# A nanobody against the strand face of a bacterial cyclase

The nanobody covers a surface of a bacterial cyclase built from several β-strands and an adjoining loop. Aromatic and aliphatic side chains lie along the strands, with polar and charged residues around them.

Target sequence: MARIFLTHKVKDYDEWKEGYDADGERRQAAGLIEGGHFHSSDDRNSFLIVWDTEIGIDETTAMVTGMMADEELAKLMEEAGVLEKPEFWVA

Starting nanobody: QVQLQESGGGLVQPGGSLRLSCAASGRTFSINIMSWFRQAPGKEREFVAVAIWAGDRTFYADSVQGRFTVSRDDAKNTVYLQMNSLKPEDTAVYYCAILQRDPSGNILEYWGQGTQVTVSA

Here is the predicted structure of the unmutated complex.
Amino acid sequence: MARIFLTHKVKDYDEWKEGYDADGERRQAAGLIEGGHFHSSDDRNSFLIVWDTEIGIDETTAMVTGMMADEELAKLMEEAGVLEKPEFWVA
Amino acid sequence: QVQLQESGGGLVQPGGSLRLSCAASGRTFSINIMSWFRQAPGKEREFVAVAIWAGDRTFYADSVQGRFTVSRDDAKNTVYLQMNSLKPEDTAVYYCAILQRDPSGNILEYWGQGTQVTVSA
Repeated sequence: MARIFLTHKVKDYDEWKEGYDADGERRQAAGLIEGGHFHSSDDRNSFLIVWDTEIGIDETTAMVTGMMADEELAKLMEEAGVLEKPEFWVA
Repeated sequence: QVQLQESGGGLVQPGGSLRLSCAASGRTFSINIMSWFRQAPGKEREFVAVAIWAGDRTFYADSVQGRFTVSRDDAKNTVYLQMNSLKPEDTAVYYCAILQRDPSGNILEYWGQGTQVTVSA
């Protein structure tokens, strides 16, 4: 079991959230378990996503690293209004 | 081995303030993330706030947004949770947890023992 912390800055959280929710099947297939969204006090469009996984830390790190290198996902994030490359930590 | 000790809990009236501390002692490596959780009687443990060490960034659950503030003192390996405008719904045991990376690259998670916060008239 592992946990992912991932930062996002988006153009509009509510619009981004619609796309996020619509992507639920892909996340479930990847084994991402929802852990919550936590917002910066100064900007709701800056937030932290937490996911849990049932696989180990090394496998989770490889999965997230691959996702961050995936050009199709990068394009979808840009279309969803993601303004900066996400940073992530796996524990 | 790292030990975490929460302090600063207590009984306070609604609208009052408390400042929680979480001090890390022992052999600490690079701390990556520090989190505050809480658990009310009969409820599941929930995230309250997360501090990302690099970049001094903090994030909050909606239920505490605007009322709680995380700060830190890197020289003392201590993180604080300033809780203002407290409500009875904030009554819980508050826990801190840290994530750090050891020299072998393993992620190590440590939890404190908790401090009770009670908000009642």

All structures and changes in binding described here are computed predictions, not measurements. Each design is compared with the baseline, the best design up to that point. Residues are numbered sequentially along each chain, without an antibody numbering scheme.

## I33V

Once I33V is made, the predicted interaction with the target is undermined. Binder I33, in CDR1, rests against target F5 and W89. The valine variant has no reliable pose, so its contacts are unknown, but the shorter side chain may fill this aromatic patch less well.

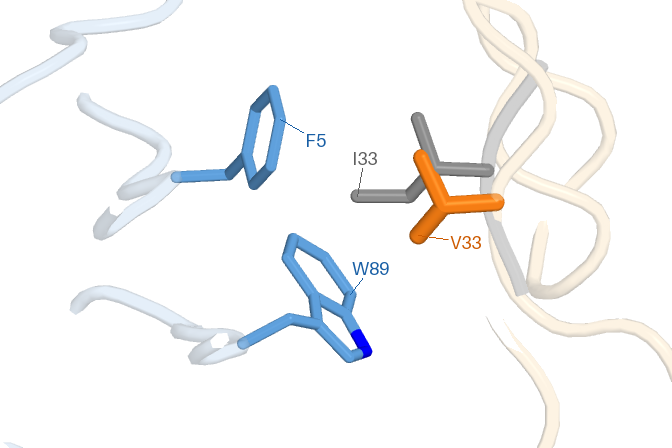
I33V near target F5 and W89, with the old side chain in gray, the new one in orange and target residues in blue. In every panel, a dashed line is a polar contact in that particular model; the discussion ignores those that don't recur across predictions.

## F29Y

Given F29Y, predicted binding rises sharply. Neither side chain at this CDR1 position keeps a contact with the target, and binder F59 loses its packing against target T7, so the contacts do not explain the gain. The added hydroxyl might influence the loop's shape. F29Y enters the baseline.

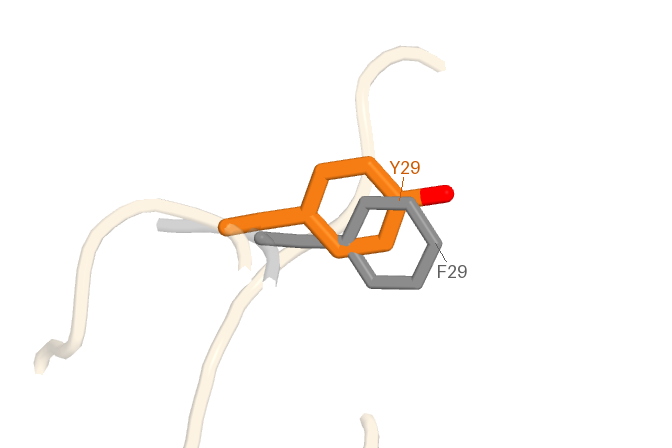
F29Y, with no target residue near enough to be drawn.

## R57L

The R57L variant is predicted to bind much more weakly. Binder R57, in CDR2, forms a salt bridge with target E87, whereas leucine only grazes target T7. Binder F47 also leaves target F5. A new salt bridge between binder E109 and target R3 apparently cannot make up for these losses.

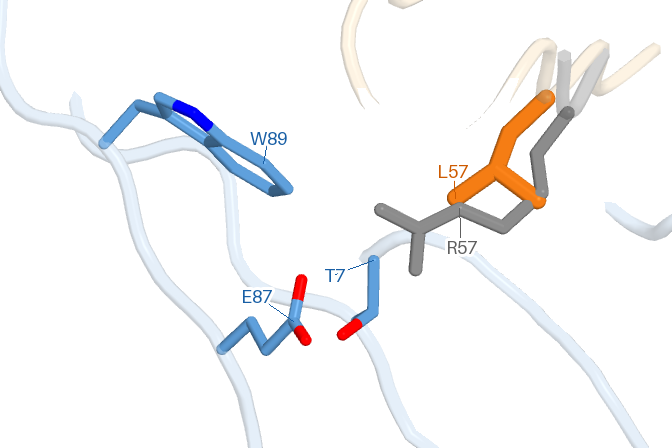
R57L with target T7, E87 and W89.

## I33L

With I33L in place, the modelled interaction is about as strong as in the baseline. Leucine keeps the contact with target F5 but gives up W89, while binder V50 loses touch with F5. Together with the valine result, this suggests that hydrophobic bulk matters more here than exact branching. The baseline keeps isoleucine.

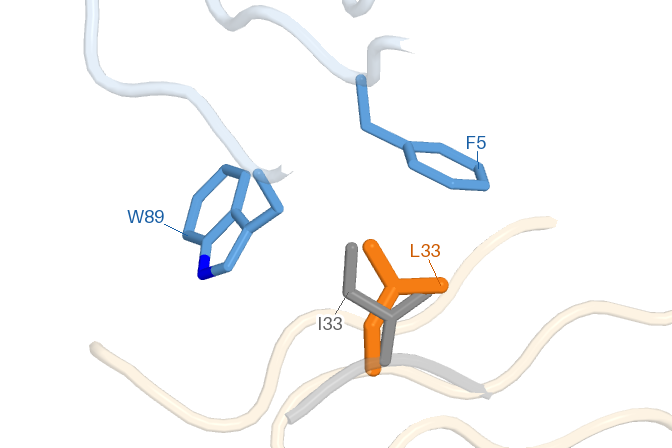
I33L with target F5 and W89.

## T28I/A54S

Computed binding rises with T28I/A54S. Binder position 28, in CDR1, has no lasting target contact before or after. In CDR2, A54 also has none, but serine brings a hydroxyl to the edge of target E87 and W89. Binder F59 gains target S46, and binder V50 loses target F5. Neither mutation is tested alone, so the gain belongs to the pair, and both are carried forward.

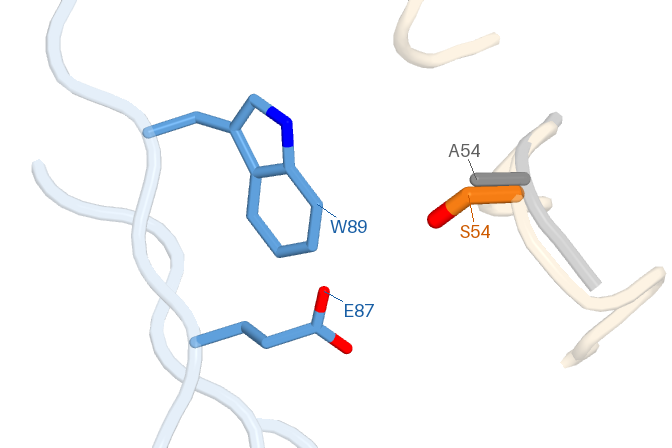
A54S with target E87 and W89.

## R57P

The R57P variant is expected to bind far less well. Proline cannot form the salt bridge that binder R57 makes with target E87, and its ring may also strain the CDR2 backbone. The variant's placement on the target is too uncertain to read contacts from.

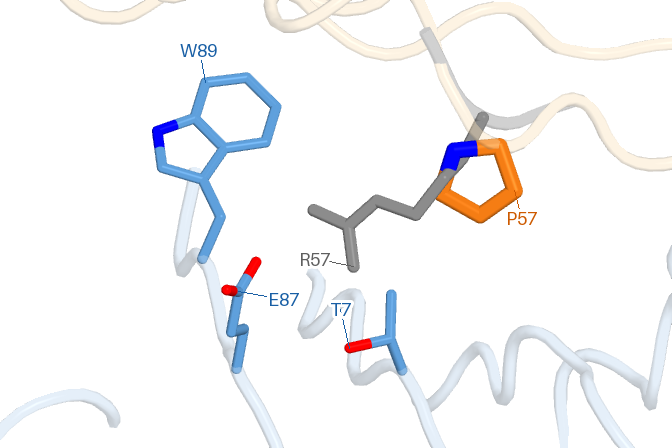
R57P with target T7, E87 and W89.

## F59A

Once F59A is made, the predicted interaction is severely undermined. The ring of binder F59, in CDR2, lies against target T7, F38, H39, S40, S46, F47 and L48. Alanine retains only F38. The binder's own F47, a framework residue, also shifts off target R3, F5 and V50 and onto L48. Removing the ring probably leaves a gap that disturbs the surrounding packing.

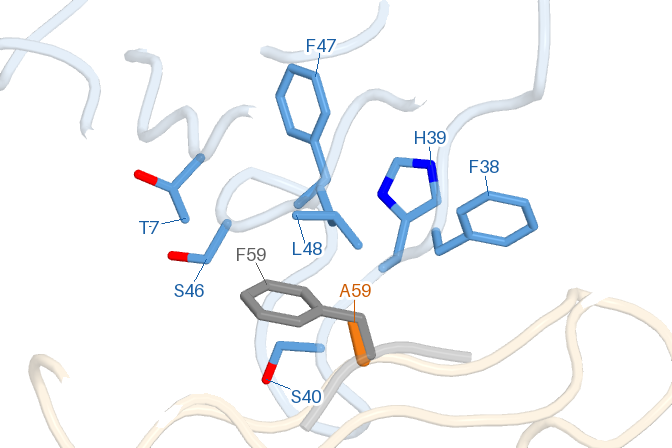
F59A with target T7, F38, H39, S40, S46, F47 and L48.

## R57N

Given R57N, modelled binding drops steeply. Asparagine at this binder position holds no contact with the target, and the salt bridge to target E87 is gone. Polarity alone seems insufficient without arginine's length and positive charge.

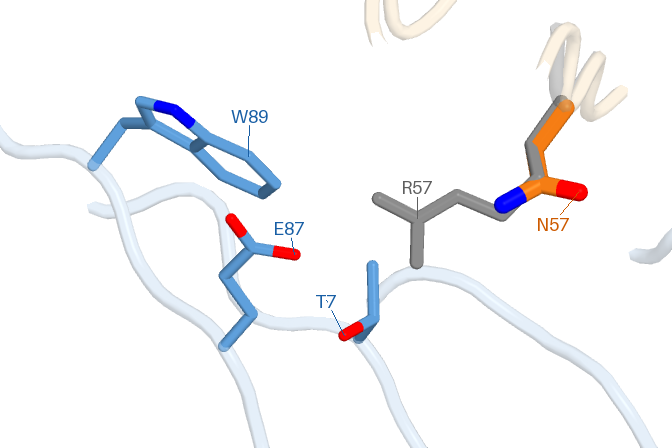
R57N with target T7, E87 and W89.

## S35K/I107P

The S35K/I107P variant is predicted to bind far worse. Binder S35, in CDR1, just brushes target F5. Lysine packs against that ring but puts a positive charge close to target R3. In CDR3, proline trades the contact of I107 with target A91 for one with target I57. Binder L99 also loses target F5, and binder F47 loses target V50. Charge repulsion and an altered CDR3 are both plausible causes, and this design cannot separate them.

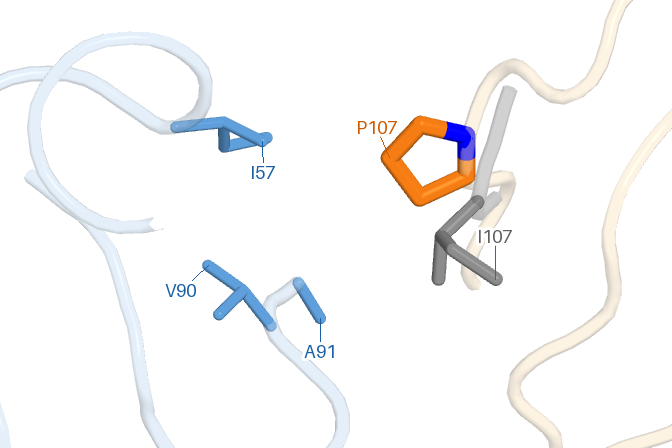
I107P with target I57, V90 and A91.

## I33D

With I33D in place, the computed interaction is greatly weakened. No dependable pose emerges. Aspartate would put a carboxylate where binder I33 meets target F5 and W89, and shielding a charge from water among aromatic rings is likely to be costly.

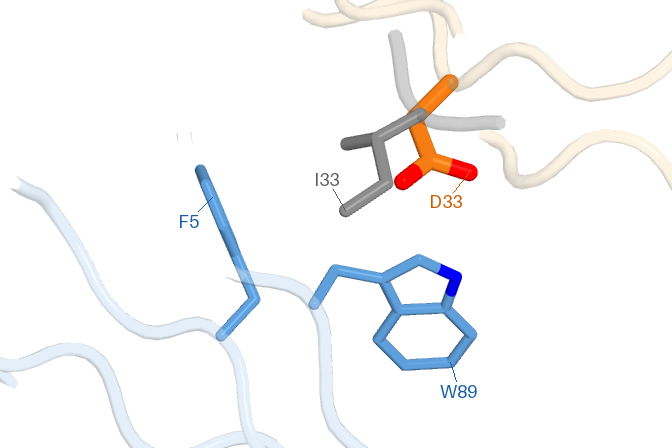
I33D, laid onto the earlier design's pose, with target F5 and W89.

## I52L/L99F

Predicted binding falls a long way with I52L/L99F. In CDR2, binder I52 packs against target W89, while leucine only skims target T7 and L48. In CDR3, phenylalanine keeps the contacts of L99 with target F5 and A91 and adds W89. Binder F47, however, comes away from target R3, F5 and V50. The pair may reseat the binder unfavorably despite the added aromatic contact, though neither mutation can be blamed individually.

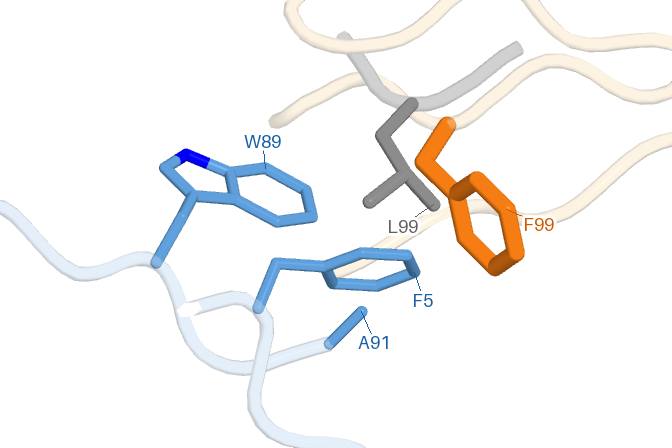
L99F with target F5, W89 and A91.

## F59M

The F59M variant is expected to bind about as well as the baseline. Methionine preserves the contacts of binder F59 except target T7, which binder R57 now packs against. Binder F47 exchanges target R3 and F5 for L48. A large, flexible nonpolar side chain can apparently stand in for the ring. The baseline keeps phenylalanine.

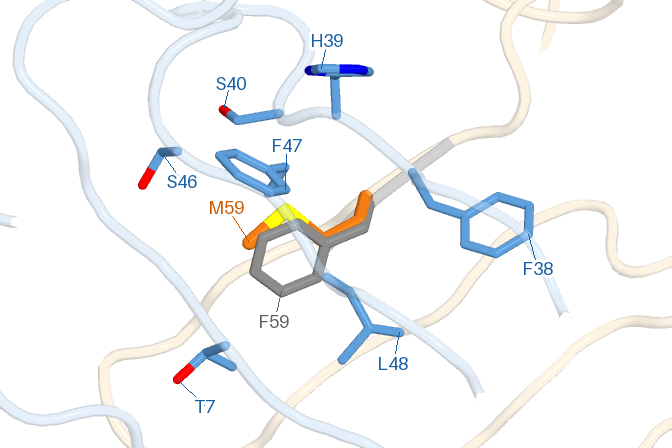
F59M with target T7, F38, H39, S40, S46, F47 and L48.

## I52V

Once I52V is made, the predicted interaction is strengthened. Valine at this binder position still packs against target W89, and binder R57 gains packing against target T7. Trimming a methyl group while keeping the β-branch may let CDR2 settle closer to the target. I52V joins the baseline.

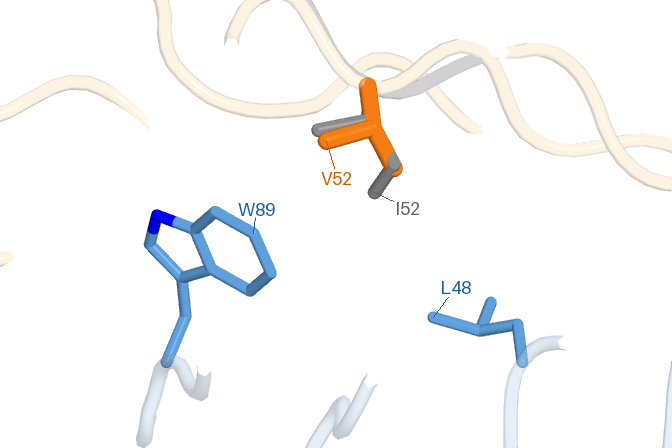
I52V with target L48 and W89.

## S54G

Given S54G, computed binding drops. In the current baseline, binder S54 forms a hydrogen bond with target E87. Glycine makes no stable contact, and binder R57 no longer packs against target T7. The missing hydroxyl is a likely cause, perhaps along with a looser loop.

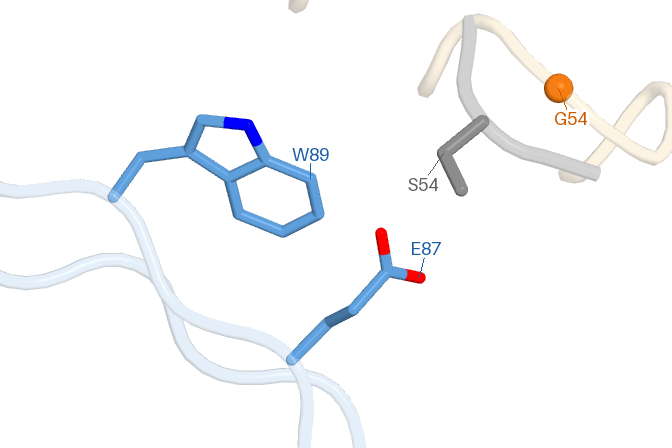
S54G with target E87 and W89.

## V50I/F59E

The V50I/F59E variant is predicted to bind much more poorly. In the baseline, binder V50, in CDR2, touches target L48, which also lies against binder F59. Isoleucine adds bulk to this shared patch, and glutamate replaces the ring with a charge. The variant's pose is unreliable. The charge is a reasonable suspect, but neither mutation is isolated.

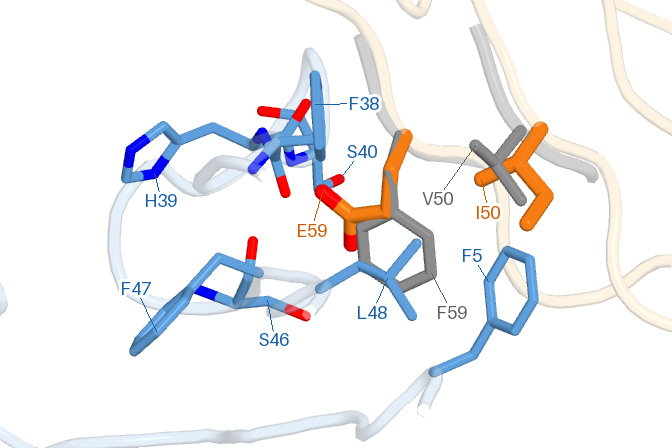
V50I/F59E, laid onto the earlier design's pose, with target F5, F38, H39, S40, S46, F47 and L48.

## S54I

With S54I in place, the modelled interaction is undermined. Isoleucine packs against target E87 and W89 but cannot make the hydrogen bond that binder S54 offers E87. Since glycine also fares worse, the position seems to benefit from a hydrogen-bond donor more than from added or reduced bulk.

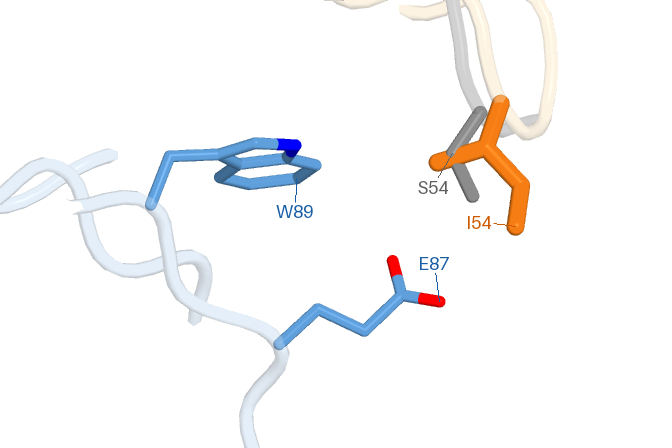
S54I with target E87 and W89.

## R57Q/F59N

Predicted binding drops heavily with R57Q/F59N. Binder R57 has a salt bridge to target E87 and both packs against and hydrogen-bonds to target T7, whereas glutamine barely reaches T7. Asparagine at binder position 59 keeps only target F38 and L48. The effects cannot be separated, but the result agrees with earlier losses of charge at 57 and of bulk at 59.

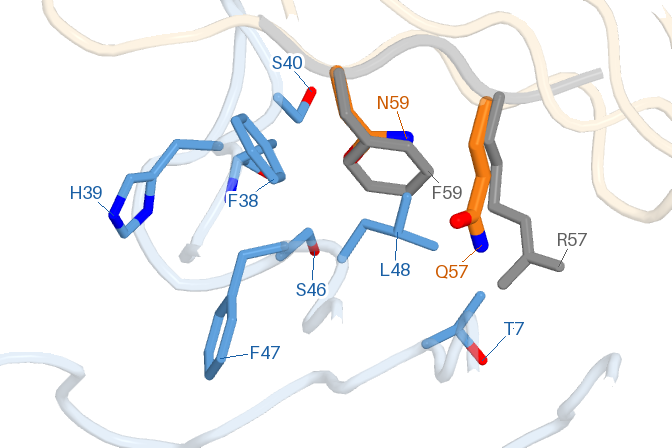
R57Q/F59N with target T7, F38, H39, S40, S46, F47 and L48.

## The resulting nanobody

The best design overall carries T28I/F29Y/I52V/A54S. It is predicted to bind far better than the starting nanobody, and its interface is modelled with confidence.

Final sequence: QVQLQESGGGLVQPGGSLRLSCAASGRIYSINIMSWFRQAPGKEREFVAVAVWSGDRTFYADSVQGRFTVSRDDAKNTVYLQMNSLKPEDTAVYYCAILQRDPSGNILEYWGQGTQVTVSA

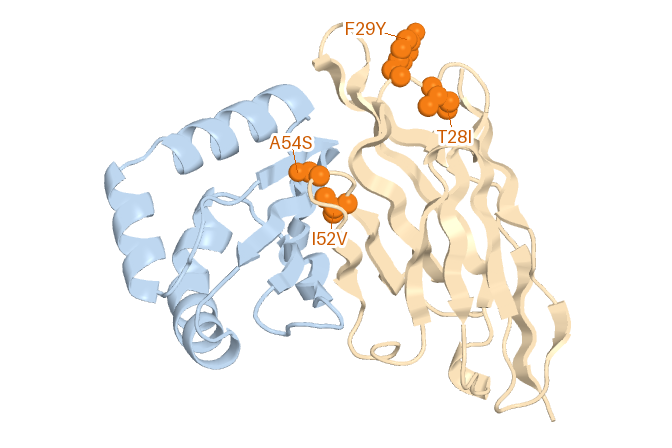
The whole final complex, with the target in pale blue, the binder in pale orange and side chains that differ from the start as orange spheres.

## What this target wants from a binder

The predictions favor well-fitted nonpolar side chains across the strands. Binder position 59 needs a large one, phenylalanine or methionine, against the patch around target F38 and L48. Position 33 takes isoleucine or leucine against target F5, and position 52 does best with valine against target W89.

At target E87, the predictions favor polar partners: arginine at binder position 57 for a salt bridge and serine at 54 for a hydrogen bond. Every tested replacement of that arginine brings a large predicted loss. Tyrosine at binder position 29 is also strongly favored, although no direct contact explains why.

Other contacts complete the modelled interface without being tested individually. Binder F47 covers target R3, F5, F38 and V50, binder L99 and I107 meet target A91, and binder N32 hydrogen-bonds to target W89. In the framework, binder Y60 and Q65 hydrogen-bond to the backbone of target H39, and binder D62 pairs with target R44.

The predictions argue against shrinking binder positions 33 or 59, placing a charge at 33, or removing the hydroxyl at 54. Less certainly, because the evidence comes from paired mutations, they discourage a charged or small polar residue at 59, a positive charge beside target R3, proline at 107, and leucine at 52 combined with phenylalanine at 99.